# Antibody substitutions against a Kribbella RidA family protein

The target was a RidA family protein from Kribbella: MTISRTNPDGLHSTPGYHHVTKVQADTLIYLAGQCPLAPSGDLAEGGLNGQTAQVIDNILTALAAAGAGPDDVVRTVIYVNSSDRDELGAVWTQLNESPLAPAFASASTLLGVAQLGFTGQLVEIDVTAAL

The starting antibody Fv, with its heavy (HC) and light (LC) chains each numbered sequentially: VH: QVQLVQSGAEVKKPGSSVKVSCKASGYTFTADIAHWVRQAPGQGLEWIGYIDSGMDLTEYNQKFKDKATITADESTNTAYMELSSLRSEDTAVYYCARWGGGRAYWGQGTLVTVSS VL: DIQMTQSPSTLSASVGDRVTITCSASSSVYQLHWYQQKPGKAPKLLIYTIKTLQSGVPARFSGSGSGTEFTLTISSLQPDDFATYYCHQTSFSSRTFGQGTKVEVK

Modelled complex:
Amino acid sequence: MTISRTNPDGLHSTPGYHHVTKVQADTLIYLAGQCPLAPSGDLAEGGLNGQTAQVIDNILTALAAAGAGPDDVVRTVIYVNSSDRDELGAVWTQLNESPLAPAFASASTLLGVAQLGFTGQLVEIDVTAAL
Amino acid sequence: QVQLVQSGAEVKKPGSSVKVSCKASGYTFTADIAHWVRQAPGQGLEWIGYIDSGMDLTEYNQKFKDKATITADESTNTAYMELSSLRSEDTAVYYCARWGGGRAYWGQGTLVTVSS
Amino acid sequence: DIQMTQSPSTLSASVGDRVTITCSASSSVYQLHWYQQKPGKAPKLLIYTIKTLQSGVPARFSGSGSGTEFTLTISSLQPDDFATYYCHQTSFSSRTFGQGTKVEVK
Repeated sequence: MTISRTNPDGLHSTPGYHHVTKVQADTLIYLAGQCPLAPSGDLAEGGLNGQTAQVIDNILTALAAAGAGPDDVVRTVIYVNSSDRDELGAVWTQLNESPLAPAFASASTLLGVAQLGFTGQLVEIDVTAAL
Repeated sequence: QVQLVQSGAEVKKPGSSVKVSCKASGYTFTADIAHWVRQAPGQGLEWIGYIDSGMDLTEYNQKFKDKATITADESTNTAYMELSSLRSEDTAVYYCARWGGGRAYWGQGTLVTVSS
Repeated sequence: DIQMTQSPSTLSASVGDRVTITCSASSSVYQLHWYQQKPGKAPKLLIYTIKTLQSGVPARFSGSGSGTEFTLTISSLQPDDFATYYCHQTSFSSRTFGQGTKVEVK
């Protein structure tokens, strides 16, 4: 299995992700979009920050169950229920300081969205890993 | 190997300003996030703020938002913190730090002494 | 900003003692770390994300807790462990430290 992460000449500088993640692997692992719900089903407290912390923990748990870790992540999509660019930036900063930080070196997309699926939900993250 | 090297000690008069630099080398983090932390003599650690230069985002401890200005120059991998309107209680060691992913790197500290 | 309060502020102990330091947060935190600092030195990360030992940290150190209450334990204090300890939360936009706990020779 090889994962190569590159920023080619001619593309803009990034805030930590790589423009291109190239993967040669035997197994692809798709996580469902990870939501800020605790194992009980309750929405995490603490607003956007607390919800992001819960999603980080849920992703780590799901990756571990599939035999993977943050370094095996090849793609992320980050959805934030906010029209405030600084809130999107703060989520990115939090993710890159977390135990999940290596995942965000791969090809990543950060979006503000008008709504997410669970009542009160402020963040959701799609993760693809490879083994 | 990651190293954070800060500018040297400063002695300043009340009412003046100081700008402390922190140059990173051997950086292993994917995002460029620099924190500033102070420690007054005999006191604990106080978080001042951070800059995420890739996201053009700064955030401050409320206590310091009218005292400190944090900037960065990505082309030189250098973060800066300027302290304004210095008073004797601003006398402290000022650290830069980068942390995340289960790792933490700290600069050697810069002693800023404010005396008349 | 989230306040982090450590207890005790100072602790006198002997080599071999079990040492417990607590950290209380004004609101629930999800990413809490422990640092050790010796005089004239920068802080050293011991434990990140509540309970995970940093590489090279002796197994006598452990962390536990959740919500607003967290604990650092040294199971059998060694001479190298006389230092000041700080909890540090990174769950919120503020990244606050506790006021510190000095562990000193009894």

Every structure and outcome here comes from predicting the complex and assessing its interface by computer, not from measurement.

## 1. HC D52->L

In CDR-H2, HC D52 hydrogen-bonded to T93 on a target helix. With D52->L, the variant was a better predicted binder and became the running best.

Leucine gave up that bond and only grazed target P15, G89, W92 and T93, while HC M55, LC Q31 and LC F92 picked up contacts. The gain may have come from removing a charge beside a largely nonpolar patch, where a carboxylate would pay to shed its water.

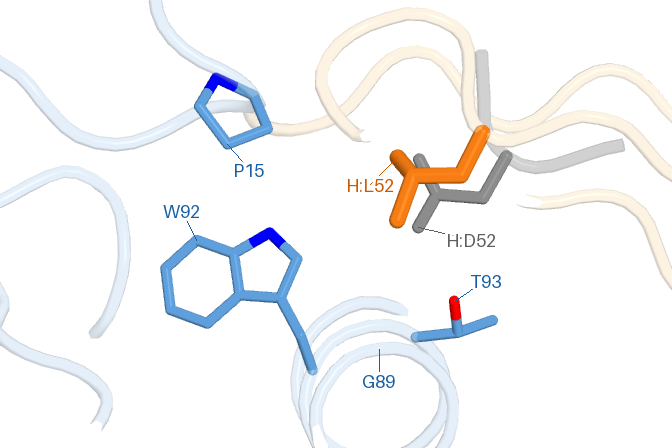
HC D52->L beside target P15, G89, W92 and T93, with the old side chain in gray, the new one in orange and target residues in blue. Throughout, dashed lines are the polar contacts of just the one model drawn; the discussion ignores those that don't recur across predictions.

## 2. HC G100->Y

HC G100, in CDR-H3, lay in light contact with target N96 and E97. After G100->Y, the model rated binding about as likely as before, and glycine stayed.

The tyrosine packed against target A101, and HC G101 and G102 formed backbone hydrogen bonds with target N96 and E97. However, target E97 lost its hydrogen bond from HC W99 and its packing with HC I33. The gains and losses probably cancelled.

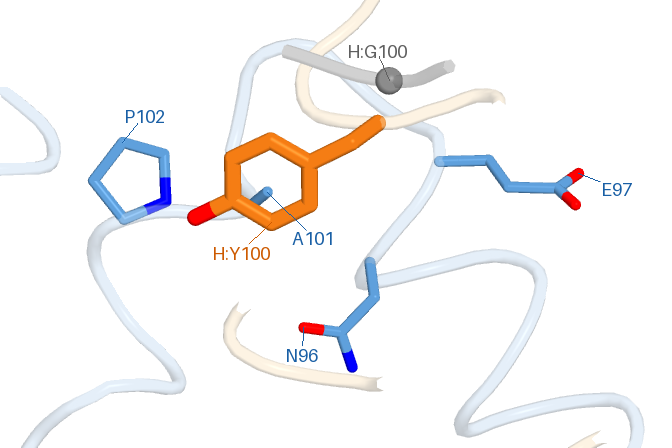
HC G100->Y with target N96, E97, A101 and P102.

## 3. LC Y30->W

The next substitution, Y30->W, enlarged a CDR-L1 ring that rested on target G50 and A53. Predicted binding was essentially unchanged, so the running best stood.

Tryptophan covered the same two residues. These small helical residues apparently offered a larger ring little extra to grip.

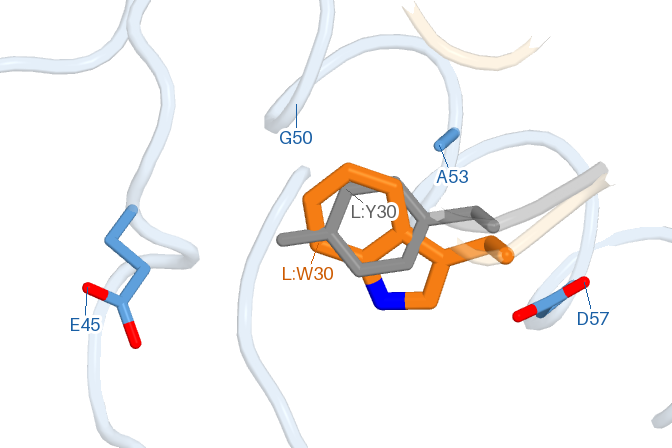
LC Y30->W with target E45, G50, A53 and D57.

## 4. HC G54->H and HC G101->A

This variant combined G54->H in CDR-H2 with G101->A in CDR-H3. HC G54 had brushed target P15, and HC G101 had brushed target E97, S98 and A101. The pair made a poorer predicted binder and was dropped.

Histidine packed along the target's S13–P15 loop and hydrogen-bonded to the T14 backbone, while alanine formed a backbone bond with target E97. LC Q31 lost contact with target S98, but the contacts overall did not explain the decline. Either glycine may have allowed a loop shape that other residues adopt less easily.

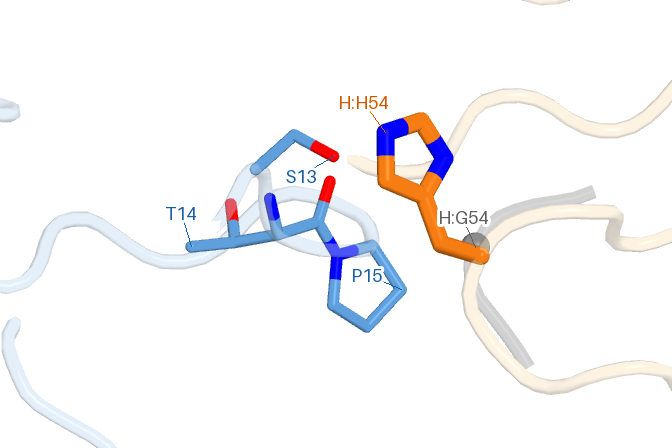
HC G54->H with target S13, T14 and P15.

## 5. HC L52->E

HC L52 sat lightly against target P15, G89, W92 and T93. By the model, L52->E made the antibody far less likely to bind, and leucine was retained.

Glutamate skimmed nearly the same surface, with no hydrogen bond or salt bridge to compensate its charge. Both acidic residues had now fared worse than leucine, suggesting that the patch around target W92 disfavored a negative charge.

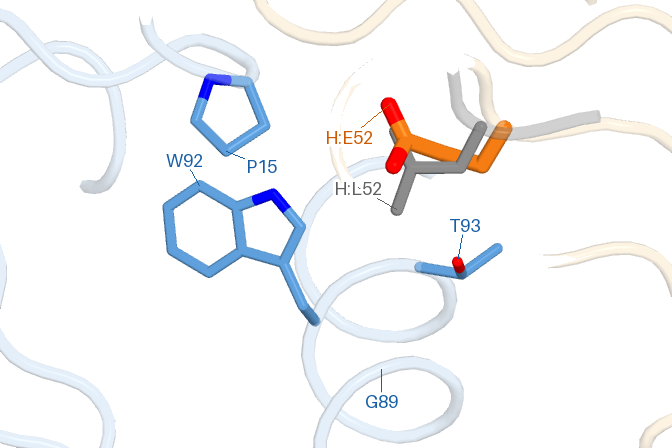
HC L52->E with target P15, G89, W92 and T93.

## 6. HC I33->N and LC Q31->K

HC I33, in CDR-H1, packed against target T93 and E97, and LC Q31, in CDR-L1, against target S98. Making I33->N and Q31->K together produced a much poorer predicted binder, which was discarded.

The model could not place this antibody on the target with confidence, so no new contacts could be assigned. Losing the isoleucine's nonpolar packing or adding the lysine's charge could each have been responsible.

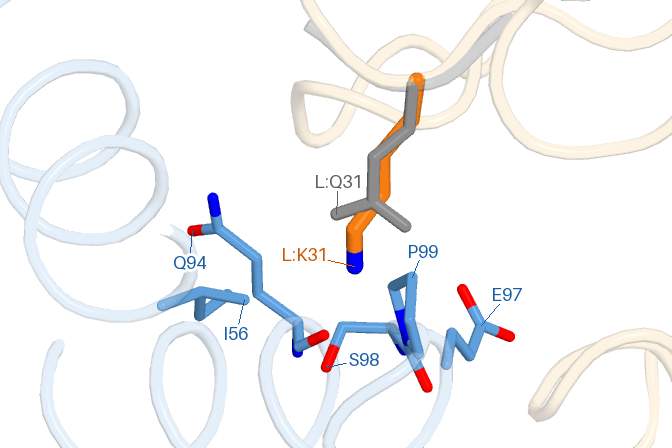
LC Q31->K, with the variant laid onto the earlier design's pose, beside target I56, Q94, E97, S98 and P99.

## 7. HC L57->F

In CDR-H2, HC L57 lay against target D86 and G89. The L57->F variant was more likely to bind, by the model, and took over as the running best.

Phenylalanine kept both contacts and also reached target A90, although HC T30 lost its hold on target G16 and LC Q31 its contact with target S98. Glycine and alanine leave a helix surface fairly flat, which probably suited a broad aromatic ring.

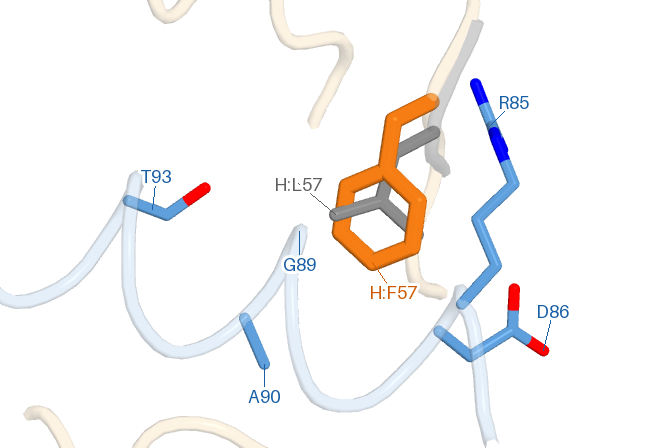
HC L57->F with target R85, D86, G89, A90 and T93.

## 8. HC L52->F

In the new running best, HC L52 packed against target W92. Predicted binding fell with L52->F, so leucine remained.

The ring contacted more of the target, spanning P15, W92, T93 and N96. Being nonpolar was evidently not enough: phenylalanine may have been too bulky or rigid for a space that leucine fitted comfortably.

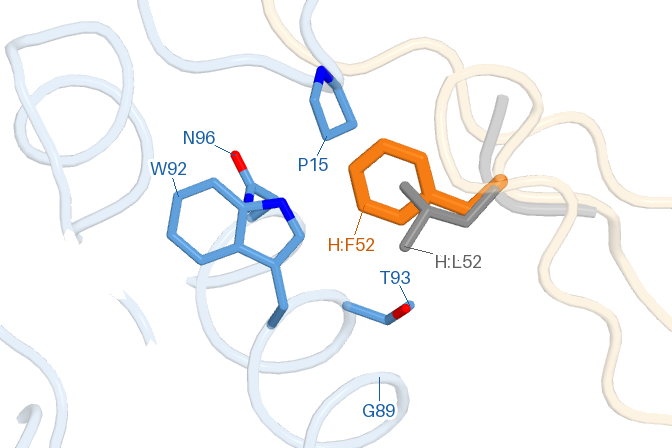
HC L52->F with target P15, G89, W92, T93 and N96.

## 9. HC I33->T

I33->T put a smaller, polar side chain where HC I33 packed against target T93 and E97. The result was a far poorer predicted binder and was not kept.

Threonine hydrogen-bonded to target E97 but lost the packing. HC L52 also came away from target W92, and HC T30 and A31 from target A105 and N96. Both side chains are beta-branched, so isoleucine's greater nonpolar bulk was probably what mattered.

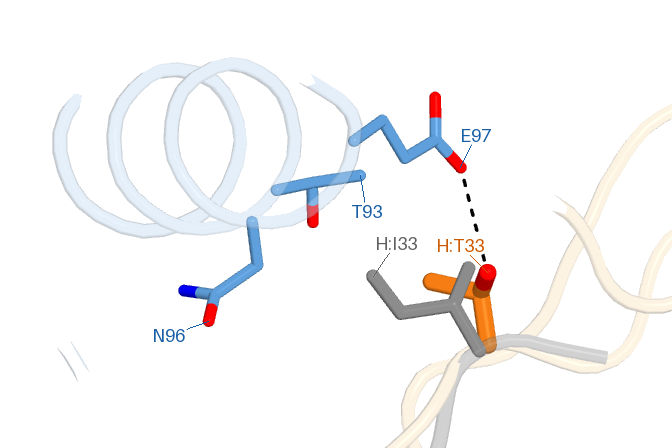
HC I33->T with target T93, N96 and E97.

## 10. HC unchanged, LC Y30->P

LC Y30 packed against target G50 and A53 and hydrogen-bonded to the backbone of target E45. The Y30->P variant was neither a better nor a poorer predicted binder, and tyrosine was kept.

Proline made only glancing contact with target N49, G50 and A53. Since tryptophan had also made little difference, this position seemed to contribute less than its contacts suggested.

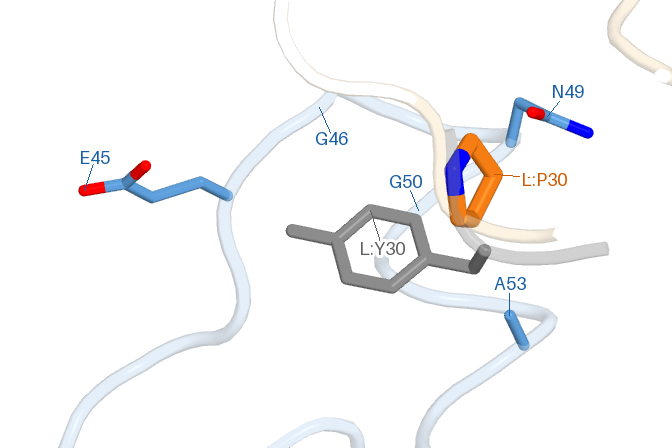
LC Y30->P with target E45, G46, N49, G50 and A53.

## 11. HC I33->T and LC S28->N

Here I33->T, at the HC residue packed against target T93 and E97, was paired with S28->N at a CDR-L1 position lacking any consistent target contact. The model judged this variant much less likely to bind, and the running best held.

Threonine only grazed target T93 and E97, and the asparagine found no lasting partner. The same neighboring contacts disappeared as with I33->T alone, making that substitution the likely cause.

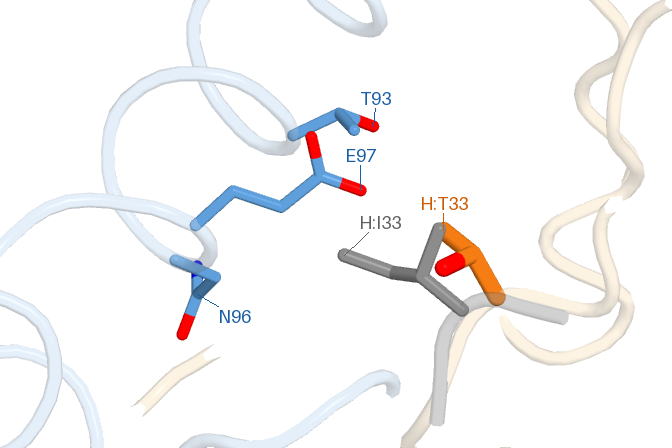
HC I33->T with target T93, N96 and E97.

## 12. HC E59->Y

HC E59, in CDR-H2, just reached target A90. E59->Y gave a poorer predicted binder, so glutamate stayed.

Tyrosine made no stable contact with the target, and HC Y50 lost its hydrogen bond to target T93. The ring may have disturbed its neighbors, though the contacts did not establish a cause.

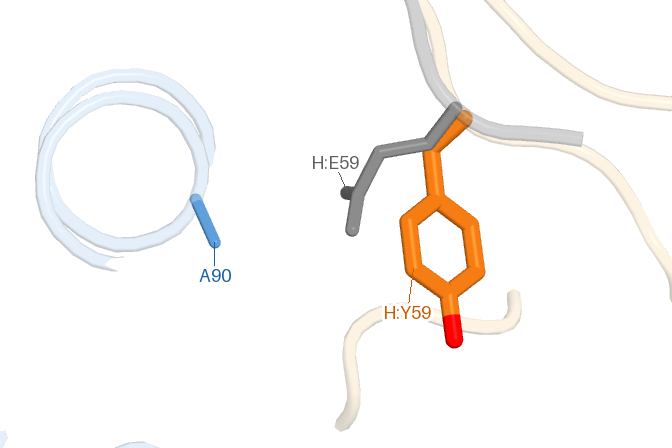
HC E59->Y with target A90.

## 13. LC S91->T

In CDR-L3, LC S91 made slight contact with target N49. Adding a methyl group through S91->T left the antibody less likely to bind, by the model, and serine was retained.

Threonine brushed target N49 and Q94, with no clear change elsewhere. The contacts left the result unexplained, although branching so near the backbone might have strained the loop.

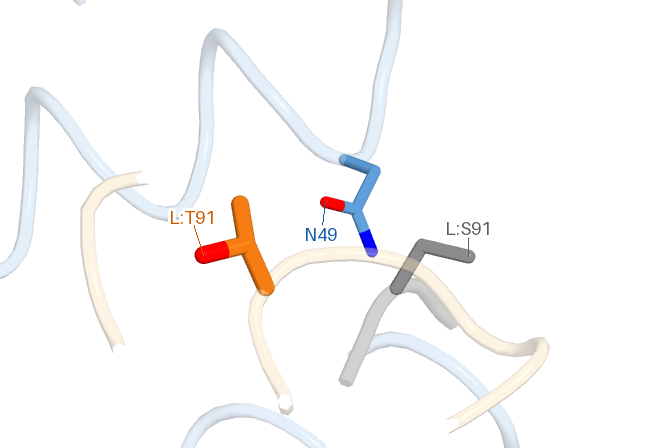
LC S91->T with target N49.

## 14. HC A104->L and LC F92->Y

This variant joined A104->L in CDR-H3 with F92->Y in CDR-L3. HC A104 had no regular target contact, whereas LC F92 packed against target L48, N49 and A90. Together the substitutions gave a better predicted binder, and both entered the running best.

Tyrosine preserved the ring's packing and added both packing and a hydrogen bond with target Q94. LC Q31 gained a hydrogen bond to target N49 and contact with target Q94, while HC T30 and A31 lost contacts. The new hydroxyl offered a plausible explanation, but HC L104, though still away from the target, could have helped shape its loop. Neither substitution was tested alone.

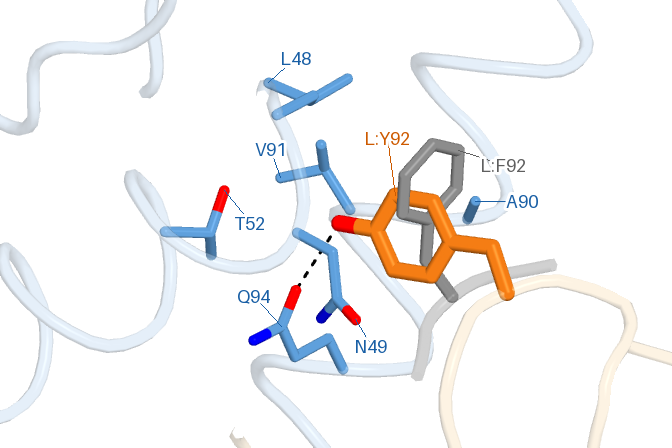
LC F92->Y with target L48, N49, T52, A90, V91 and Q94.

## 15. HC Y50->F

HC Y50, in CDR-H2, both packed against and hydrogen-bonded to target T93. Removing its hydroxyl with Y50->F left predicted binding about level, and the running best was unchanged.

Phenylalanine kept the packing, and HC A31 gained contact with target P15. The hydrogen bond therefore seemed dispensable, and its loss was unlikely to be the whole explanation for variant 12.

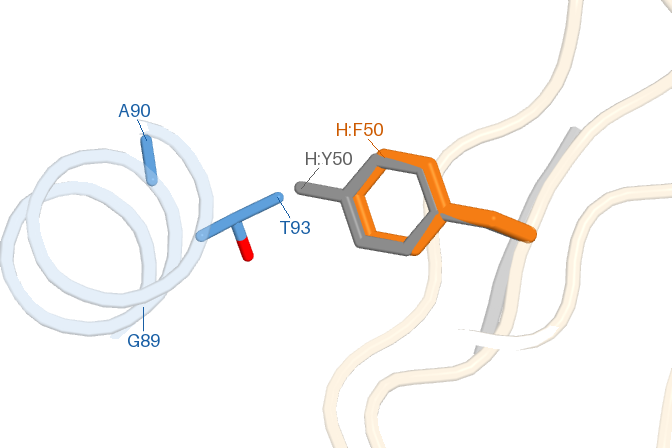
HC Y50->F with target G89, A90 and T93.

## The final design

The best design overall was variant 14: VH: QVQLVQSGAEVKKPGSSVKVSCKASGYTFTADIAHWVRQAPGQGLEWIGYILSGMDFTEYNQKFKDKATITADESTNTAYMELSSLRSEDTAVYYCARWGGGRLYWGQGTLVTVSS VL: DIQMTQSPSTLSASVGDRVTITCSASSSVYQLHWYQQKPGKAPKLLIYTIKTLQSGVPARFSGSGSGTEFTLTISSLQPDDFATYYCHQTSYSSRTFGQGTKVEVK

It carried HC D52->L, L57->F and A104->L, together with LC F92->Y. It was a far better predicted binder than the starting antibody, and its interface was modelled with confidence.

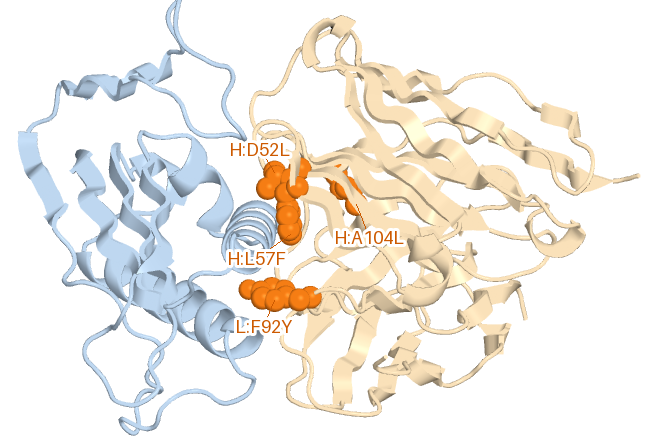
The final complex, with the target in pale blue, the antibody in pale orange and the side chains that differ from the start as orange spheres.

## What this target wants from a binder

The predictions favored nonpolar packing along the target helix running through G89 to E97. That meant isoleucine at HC 33 against target T93 and E97, leucine at HC 52 beside target W92, and phenylalanine at HC 57 over target G89 and A90. At HC 50, either tyrosine or phenylalanine served. HC M55 also packed against target P15, W92 and L110, but was never varied.

Polar contacts complemented this packing. In the final model, target E97 formed hydrogen bonds with HC H35 and W99 and a salt bridge with LC R95, none of which was substituted. Tyrosine at LC 92, favored in combination with HC L104, bonded to target Q94 while packing against target L48, N49 and A90. LC 30 tolerated side chains as different as tryptophan and proline.

The predictions argued against an acidic residue or phenylalanine at HC 52, a small polar residue at HC 33, tyrosine at HC 59, threonine at LC 91, and the pairing of HC G54->H with G101->A. Extra contacts alone did not ensure a better predicted binder; the model appeared to favor side chains whose size and polarity matched the surface beneath them.